Mutating a minibinder against an SGNH/GDSL hydrolase family protein

The target is an SGNH/GDSL hydrolase family protein from Micromonosporaceae, possibly a single domain of it.

Target sequence: MTTFPCAGDDEARDFCDEVADEMVRAFGISRAEAVARVNRQWSEPATPGDDVPRVLIVGDSLIYHDEPTDWATGIYYGYQGRWWDPATERKPLPPPEQQPAVPVNPRILDA

Starting binder sequence: SRLYFLVQLLVRMRKRGEVPSDKILDEIASYFPKNYRAEVKQRFKEALERAKSLDELFDSGKKIVDEFEQ

Backbone model:
Amino acid sequence: MTTFPCAGDDEARDFCDEVADEMVRAFGISRAEAVARVNRQWSEPATPGDDVPRVLIVGDSLIYHDEPTDWATGIYYGYQGRWWDPATERKPLPPPEQQPAVPVNPRILDA
Amino acid sequence: SRLYFLVQLLVRMRKRGEVPSDKILDEIASYFPKNYRAEVKQRFKEALERAKSLDELFDSGKKIVDEFEQ
Repeated sequence: MTTFPCAGDDEARDFCDEVADEMVRAFGISRAEAVARVNRQWSEPATPGDDVPRVLIVGDSLIYHDEPTDWATGIYYGYQGRWWDPATERKPLPPPEQQPAVPVNPRILDA
Repeated sequence: SRLYFLVQLLVRMRKRGEVPSDKILDEIASYFPKNYRAEVKQRFKEALERAKSLDELFDSGKKIVDEFEQ
């Protein structure tokens, strides 16, 4: 089972866990949503239909040049924001689509 | 873009006074098509040398991503 397709070794998996945990702590979102946000950013393939993530964190990686808090914040708000400018207003990226944990309401299926 | 996180890393490194190593620049370039990697690396090096502000570095970096991500 691969929680983070972008994580190519145990160190990368632990780092991605830490990034997701920082999103939960800092922004009050669910762990499942935090995981989905990391994967939307790093694990989606460059070519649709491919299983190879656009970002593969394995061995010595530039990803480790920032702290989990910094990555969590950037992933949550997106990377177009000028966070260094105090006048910048930031809105979170919309949450990714997630599989519902509850059954589909039958009323939305009647014809 | 999915690659703007690379530009944000450079901005964050600049803000804390850290000069990216050649290895970091090679790794950034490796996200781009193989036939453009040397040019991308050179363009990021020039952007880092010329930028006088975080805004300028960010804008230059995004332009490189937009031009070569395709």

All structures and effects on binding here come from a prediction model, so they are presumably reasonable guesses and not measurements.

Step 1 makes Q8H in the binder's first helix, and the design ranks better than the start. Like the glutamine, H8 hydrogen bonds to the target's W83 and to the backbone of Y79 and G81, and lies against Y79. Its ring also rests on W83, so the gain may come from adding a flat surface while keeping the polar contacts. This design becomes the reference.

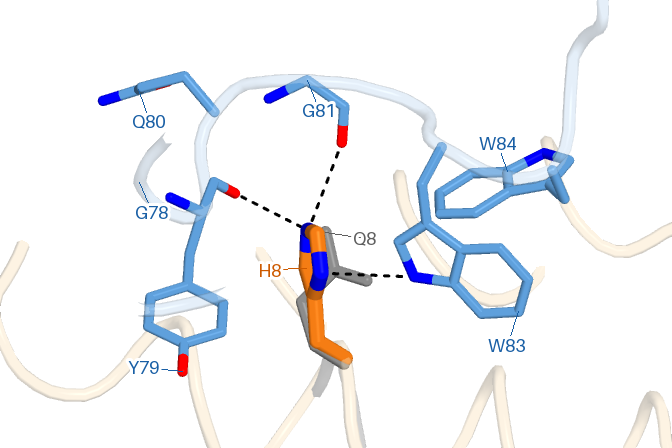
Q8H near target Y79, G81 and W83, with the old side chain gray, the new one orange and target residues blue. Throughout, dashed lines are the polar contacts of just the one model drawn; the text counts only contacts that most of the models share.

Step 2 combines R2I and F5Y in helix 1. Predicted binding is reduced. Isoleucine gives up the arginine's salt bridge to target E44 and its hydrogen bond to the R40 backbone. Y5 still touches the target's W42, W71 and Y79 but leaves V55 and I63, perhaps because a hydroxyl sits poorly among nonpolar groups. Either mutation could be responsible, and neither is kept.

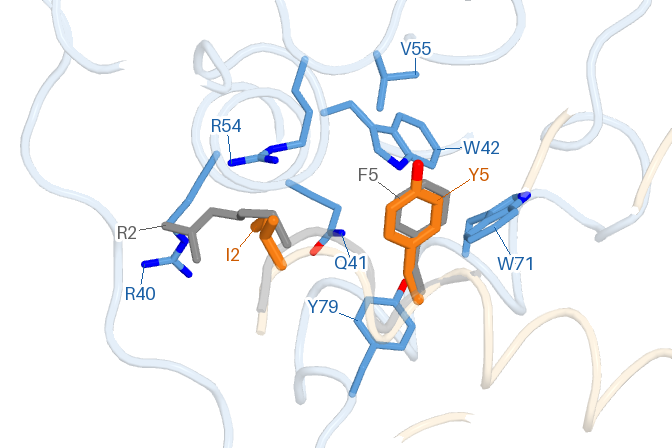
R2I and F5Y with target R40, Q41, W42, V55, W71 and Y79.

Step 3 tries L3F in helix 1, which comes out behind in the prediction. Both side chains lie against target R54, but the binder's E69 loses its salt bridge to that arginine. The bulky ring may interfere with the charge pairing, and the reference stands.

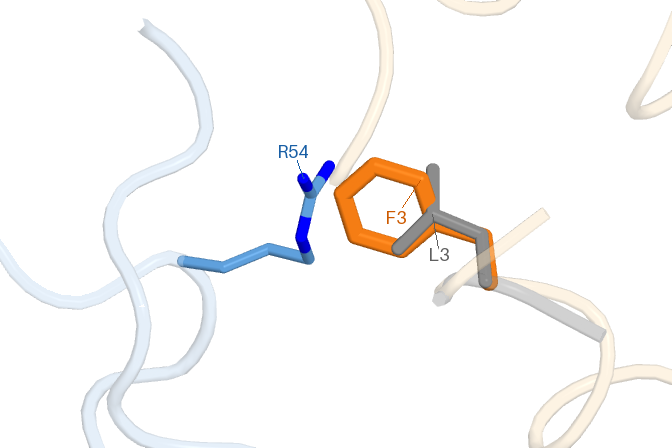
L3F beside target R54.

With L9F in step 4, predicted binding is improved. This helix 1 position touches the target's L62, H65, D66 and W71 both before and after, and the larger ring plausibly fills the space more fully. The binder's M13 and E18 also gain contacts with target H65, although H8 loses its hydrogen bond to W83. L9F joins the reference.

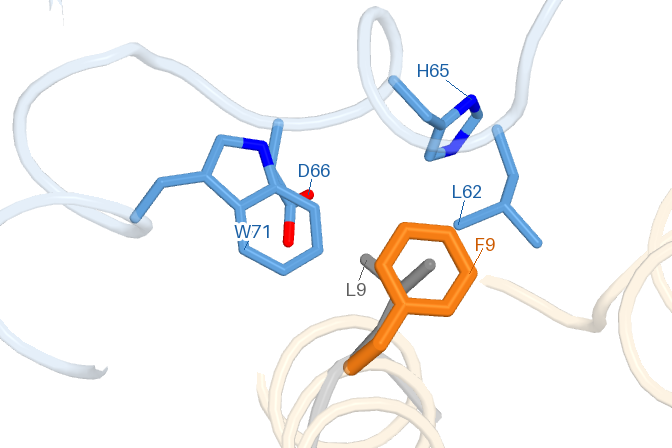
L9F among target L62, H65, D66 and W71.

Step 5 pairs F5L in helix 1 with I28F in helix 2, and the design ranks far worse. L5 keeps the target's W71 and Y79 but no longer reaches V55. F28 now presses on target L62, which the isoleucine only grazed. An underfilled site at 5 or crowding at 28 could explain the drop, and both mutations are discarded.

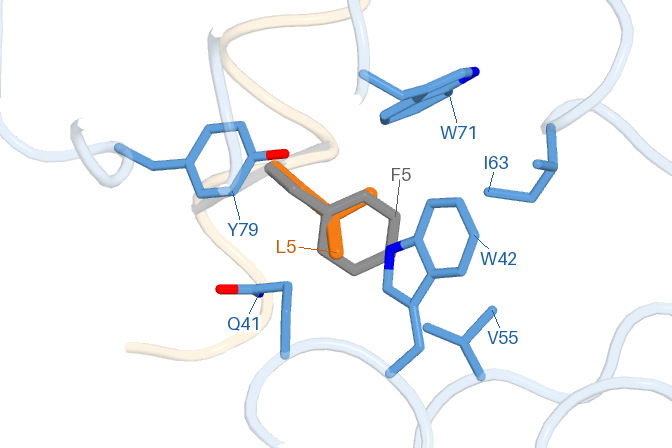
F5L with target V55, I63, W71 and Y79.

Step 6, Y4W in helix 1, leaves predicted binding essentially unchanged. The tyrosine rests against target Q80, and the tryptophan covers Y79 as well. The extra surface brings no evident benefit, so Y4 stays.

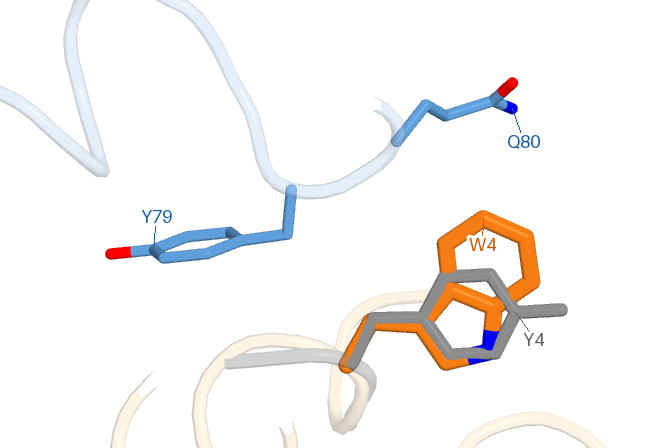
Y4W next to target Y79 and Q80.

Step 7 makes R2Q in helix 1 and D59S in helix 4. The pair ranks about level with the reference and is not kept. Q2 loses the salt bridge to target E44, but replaces a like-charge approach to R54 with a hydrogen bond. S59 gives up the salt bridge to target R82 and finds no steady partner. Neither bridge looks essential, though gains and losses may cancel.

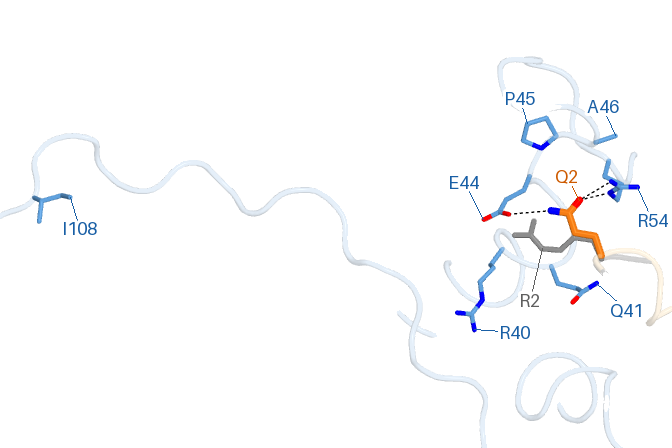
R2Q near target R40, Q41, E44 and R54.

Step 8 introduces L3D and K15Y in helix 1, and the design is more likely to bind, by the model. D3 turns a nonpolar contact with target R54 into a salt bridge. Y15 lies against target W83 as the lysine did, now with an aromatic face. The binder's R2 and Y31 also gain hydrogen bonds to the target backbone at E44 and R54, respectively. Both mutations make chemical sense, but their shares cannot be separated. Both enter the reference.

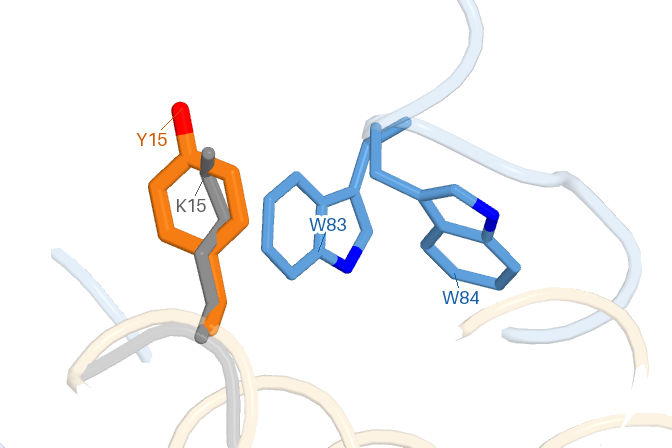
K15Y with target W83 and W84.

In step 9, L54I in helix 4 makes no real difference to the ranking. Either isomer touches target W84, suggesting that the exact branching matters little here. The binder keeps L54.

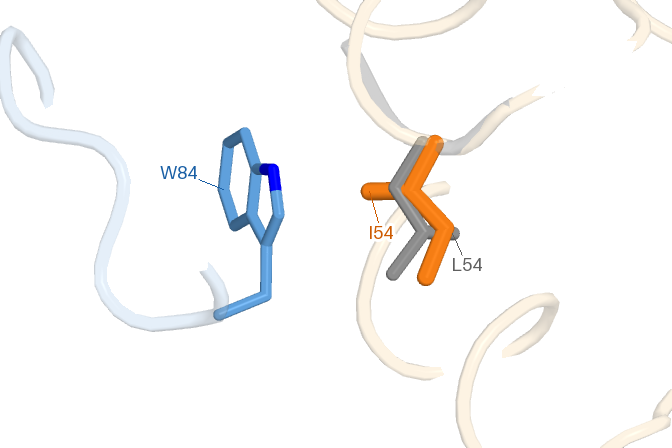
L54I against target W84.

Step 10 combines E18Y, in the loop after helix 1, with L54F. Predicted binding is about the same. Y18 loses the glutamate's hydrogen bond to target H65 and makes no steady contact, while F54 remains against W84. The binder's R16 gains a salt bridge to target D70, which may offset the loss. The reference is unchanged.

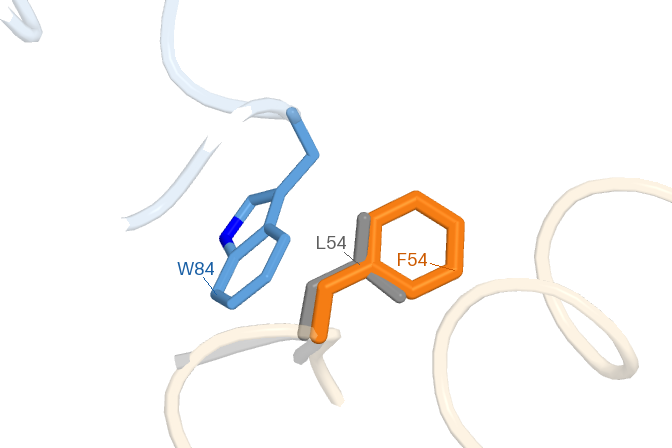
L54F against target W84.

Step 11 tries M13W in helix 1, and it comes out far behind in the prediction. The methionine lies against target H65, whereas the tryptophan contacts L62 instead, and the binder's E18 also loses hold of H65. A large, rigid ring probably disrupts a spot that a slim, flexible chain can fit. M13 stays.

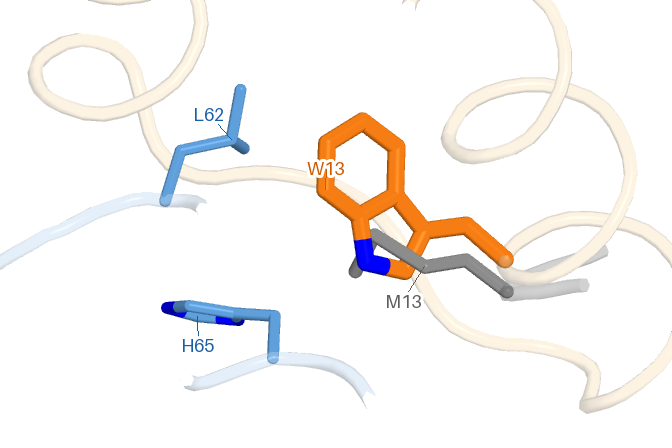
M13W near target L62 and H65.

Step 12 makes R16E in helix 1 together with E18Y. The design is much less likely to bind, by the model, and is dropped. Its placement on the target is too uncertain to read new contacts. In the reference, R16 forms a salt bridge with target D66, which a glutamate would be expected to repel. Since E18Y was tolerated in step 10, the charge reversal is the likelier cause, though it is not tested alone.

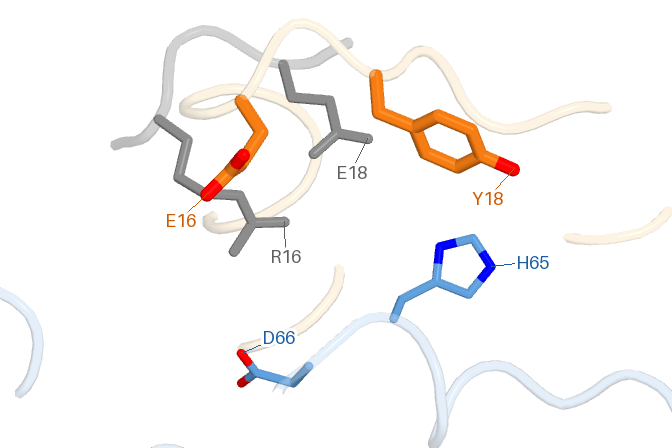
R16E and E18Y with target H65 and D66.

With F5W in step 13, the ranking hardly moves. W5 keeps the target's V55, W71 and Y79 and adds I63, while the binder's R2 trades its bonds to Q41 and E44 for one to Q80. The site apparently has room for a larger aromatic ring without rewarding it, so F5 remains.

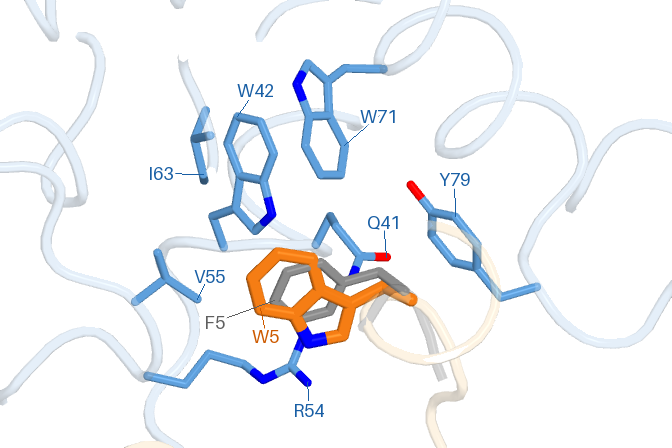
F5W among target V55, I63, W71 and Y79.

Step 14, Y31L in helix 2, leaves predicted binding about where it was. Leucine loses the ring's contacts with target R54 and V55, but the hydrogen bond to R54 survives because it uses the binder's backbone. The ring seems to contribute little, and the reference carries on with Y31.

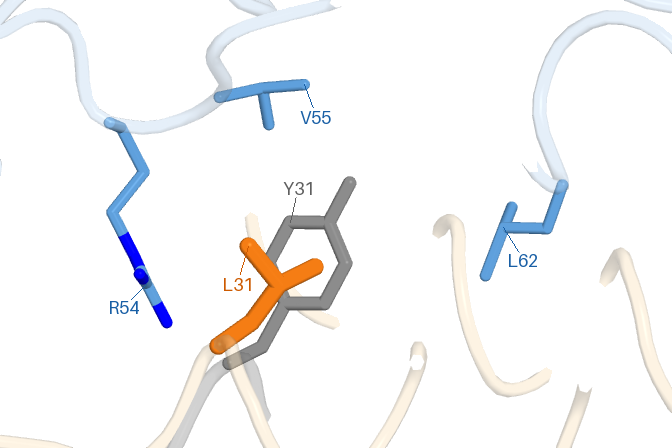
Y31L near target R54, V55 and L62.

Step 15 makes R12N in helix 1, which ranks worse. The arginine forms a salt bridge with target D66 and stretches along D70, W71 and W83. Asparagine offers only hydrogen bonds to D66 and W83, which apparently cannot replace the charge and the long chain. R12 is retained.

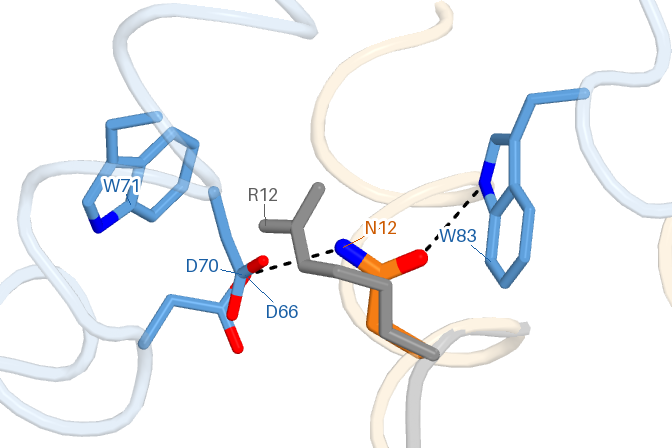
R12N with target D66, D70, W71 and W83.

Step 16 removes a hydroxyl with Y15F, and predicted binding is practically unchanged. Phenylalanine rests on target W83 just as tyrosine does, so the ring appears sufficient for this contact. Y15 stays in the reference.

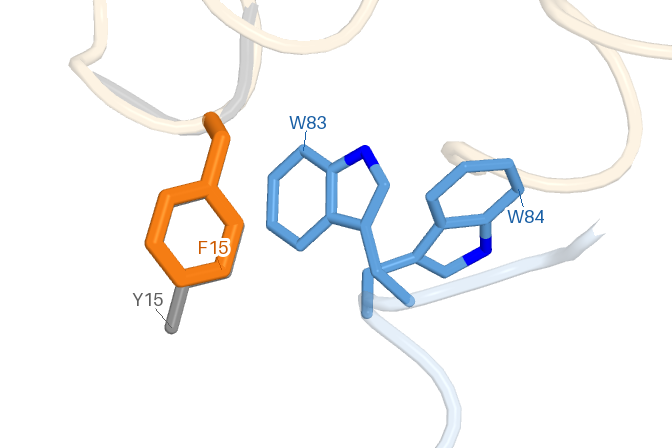
Y15F beside target W83 and W84.

Step 17 reverses a charge in helix 4 with D55K. Predicted binding is reduced. The aspartate forms a salt bridge with target R82 and a hydrogen bond with W84. Lysine loses both and puts a positive charge beside R82, and the binder's D59 loses its own bridge to that arginine. Repulsion is a likely cause, and the mutation is not kept.

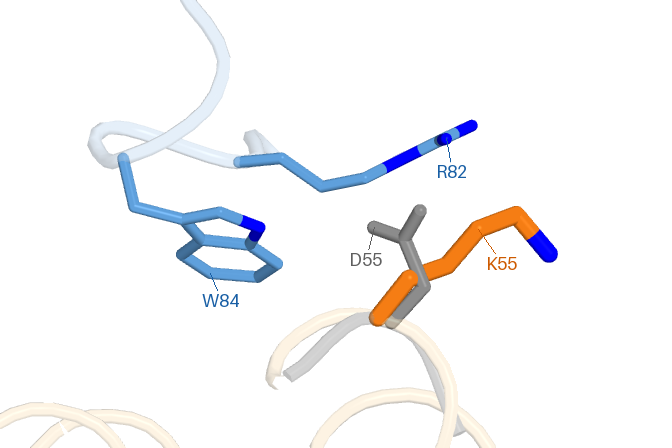
D55K near target R82 and W84.

The best design is the reference from step 8, carrying L3D, Q8H, L9F and K15Y. It ranks far better than the start, and the model is confident about its interface.

Final binder sequence: SRDYFLVHFLVRMRYRGEVPSDKILDEIASYFPKNYRAEVKQRFKEALERAKSLDELFDSGKKIVDEFEQ

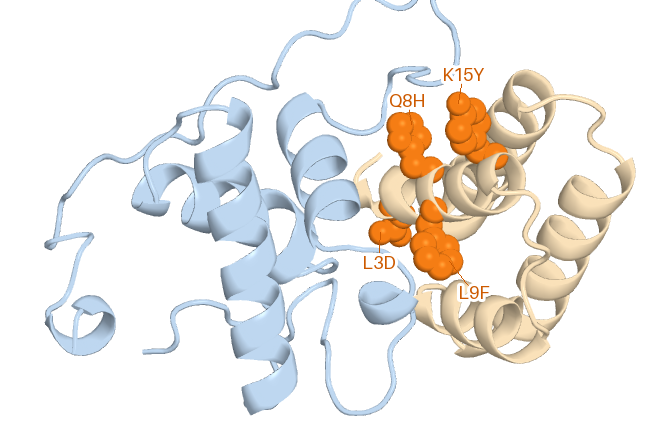
The final complex, with the target pale blue, the binder pale orange and the side chains that differ from the start shown as orange spheres.

The predictions favor a binder whose first helix lays rings against the target's nonpolar and aromatic surface. That means phenylalanine or tryptophan at 5 for target V55, W71 and Y79, and phenylalanine at 9 between L62, H65 and W71. At 8 they favor histidine, which combines ring contact with hydrogen bonds to the backbone of target Y79 and G81. Tyrosine and phenylalanine serve equally at 15, against target W83, while methionine suits 13, next to H65.

Around these, the predictions favor complementary charges: arginines at binder positions 12 and 16 facing target D66, and aspartate at 55 facing R82. Aspartate at 3, facing R54, fits the pattern, though it is tested only alongside K15Y. Binder positions 4, 31 and 54 tolerate the swaps tried and offer no clear gain.

The changes to avoid, by the model, are bulky rings at 3 or 13, a short neutral residue at 12, a positive charge at 55 and probably a negative one at 16. Tyrosine or leucine at 5 is also suspect, although each appears only with a second mutation.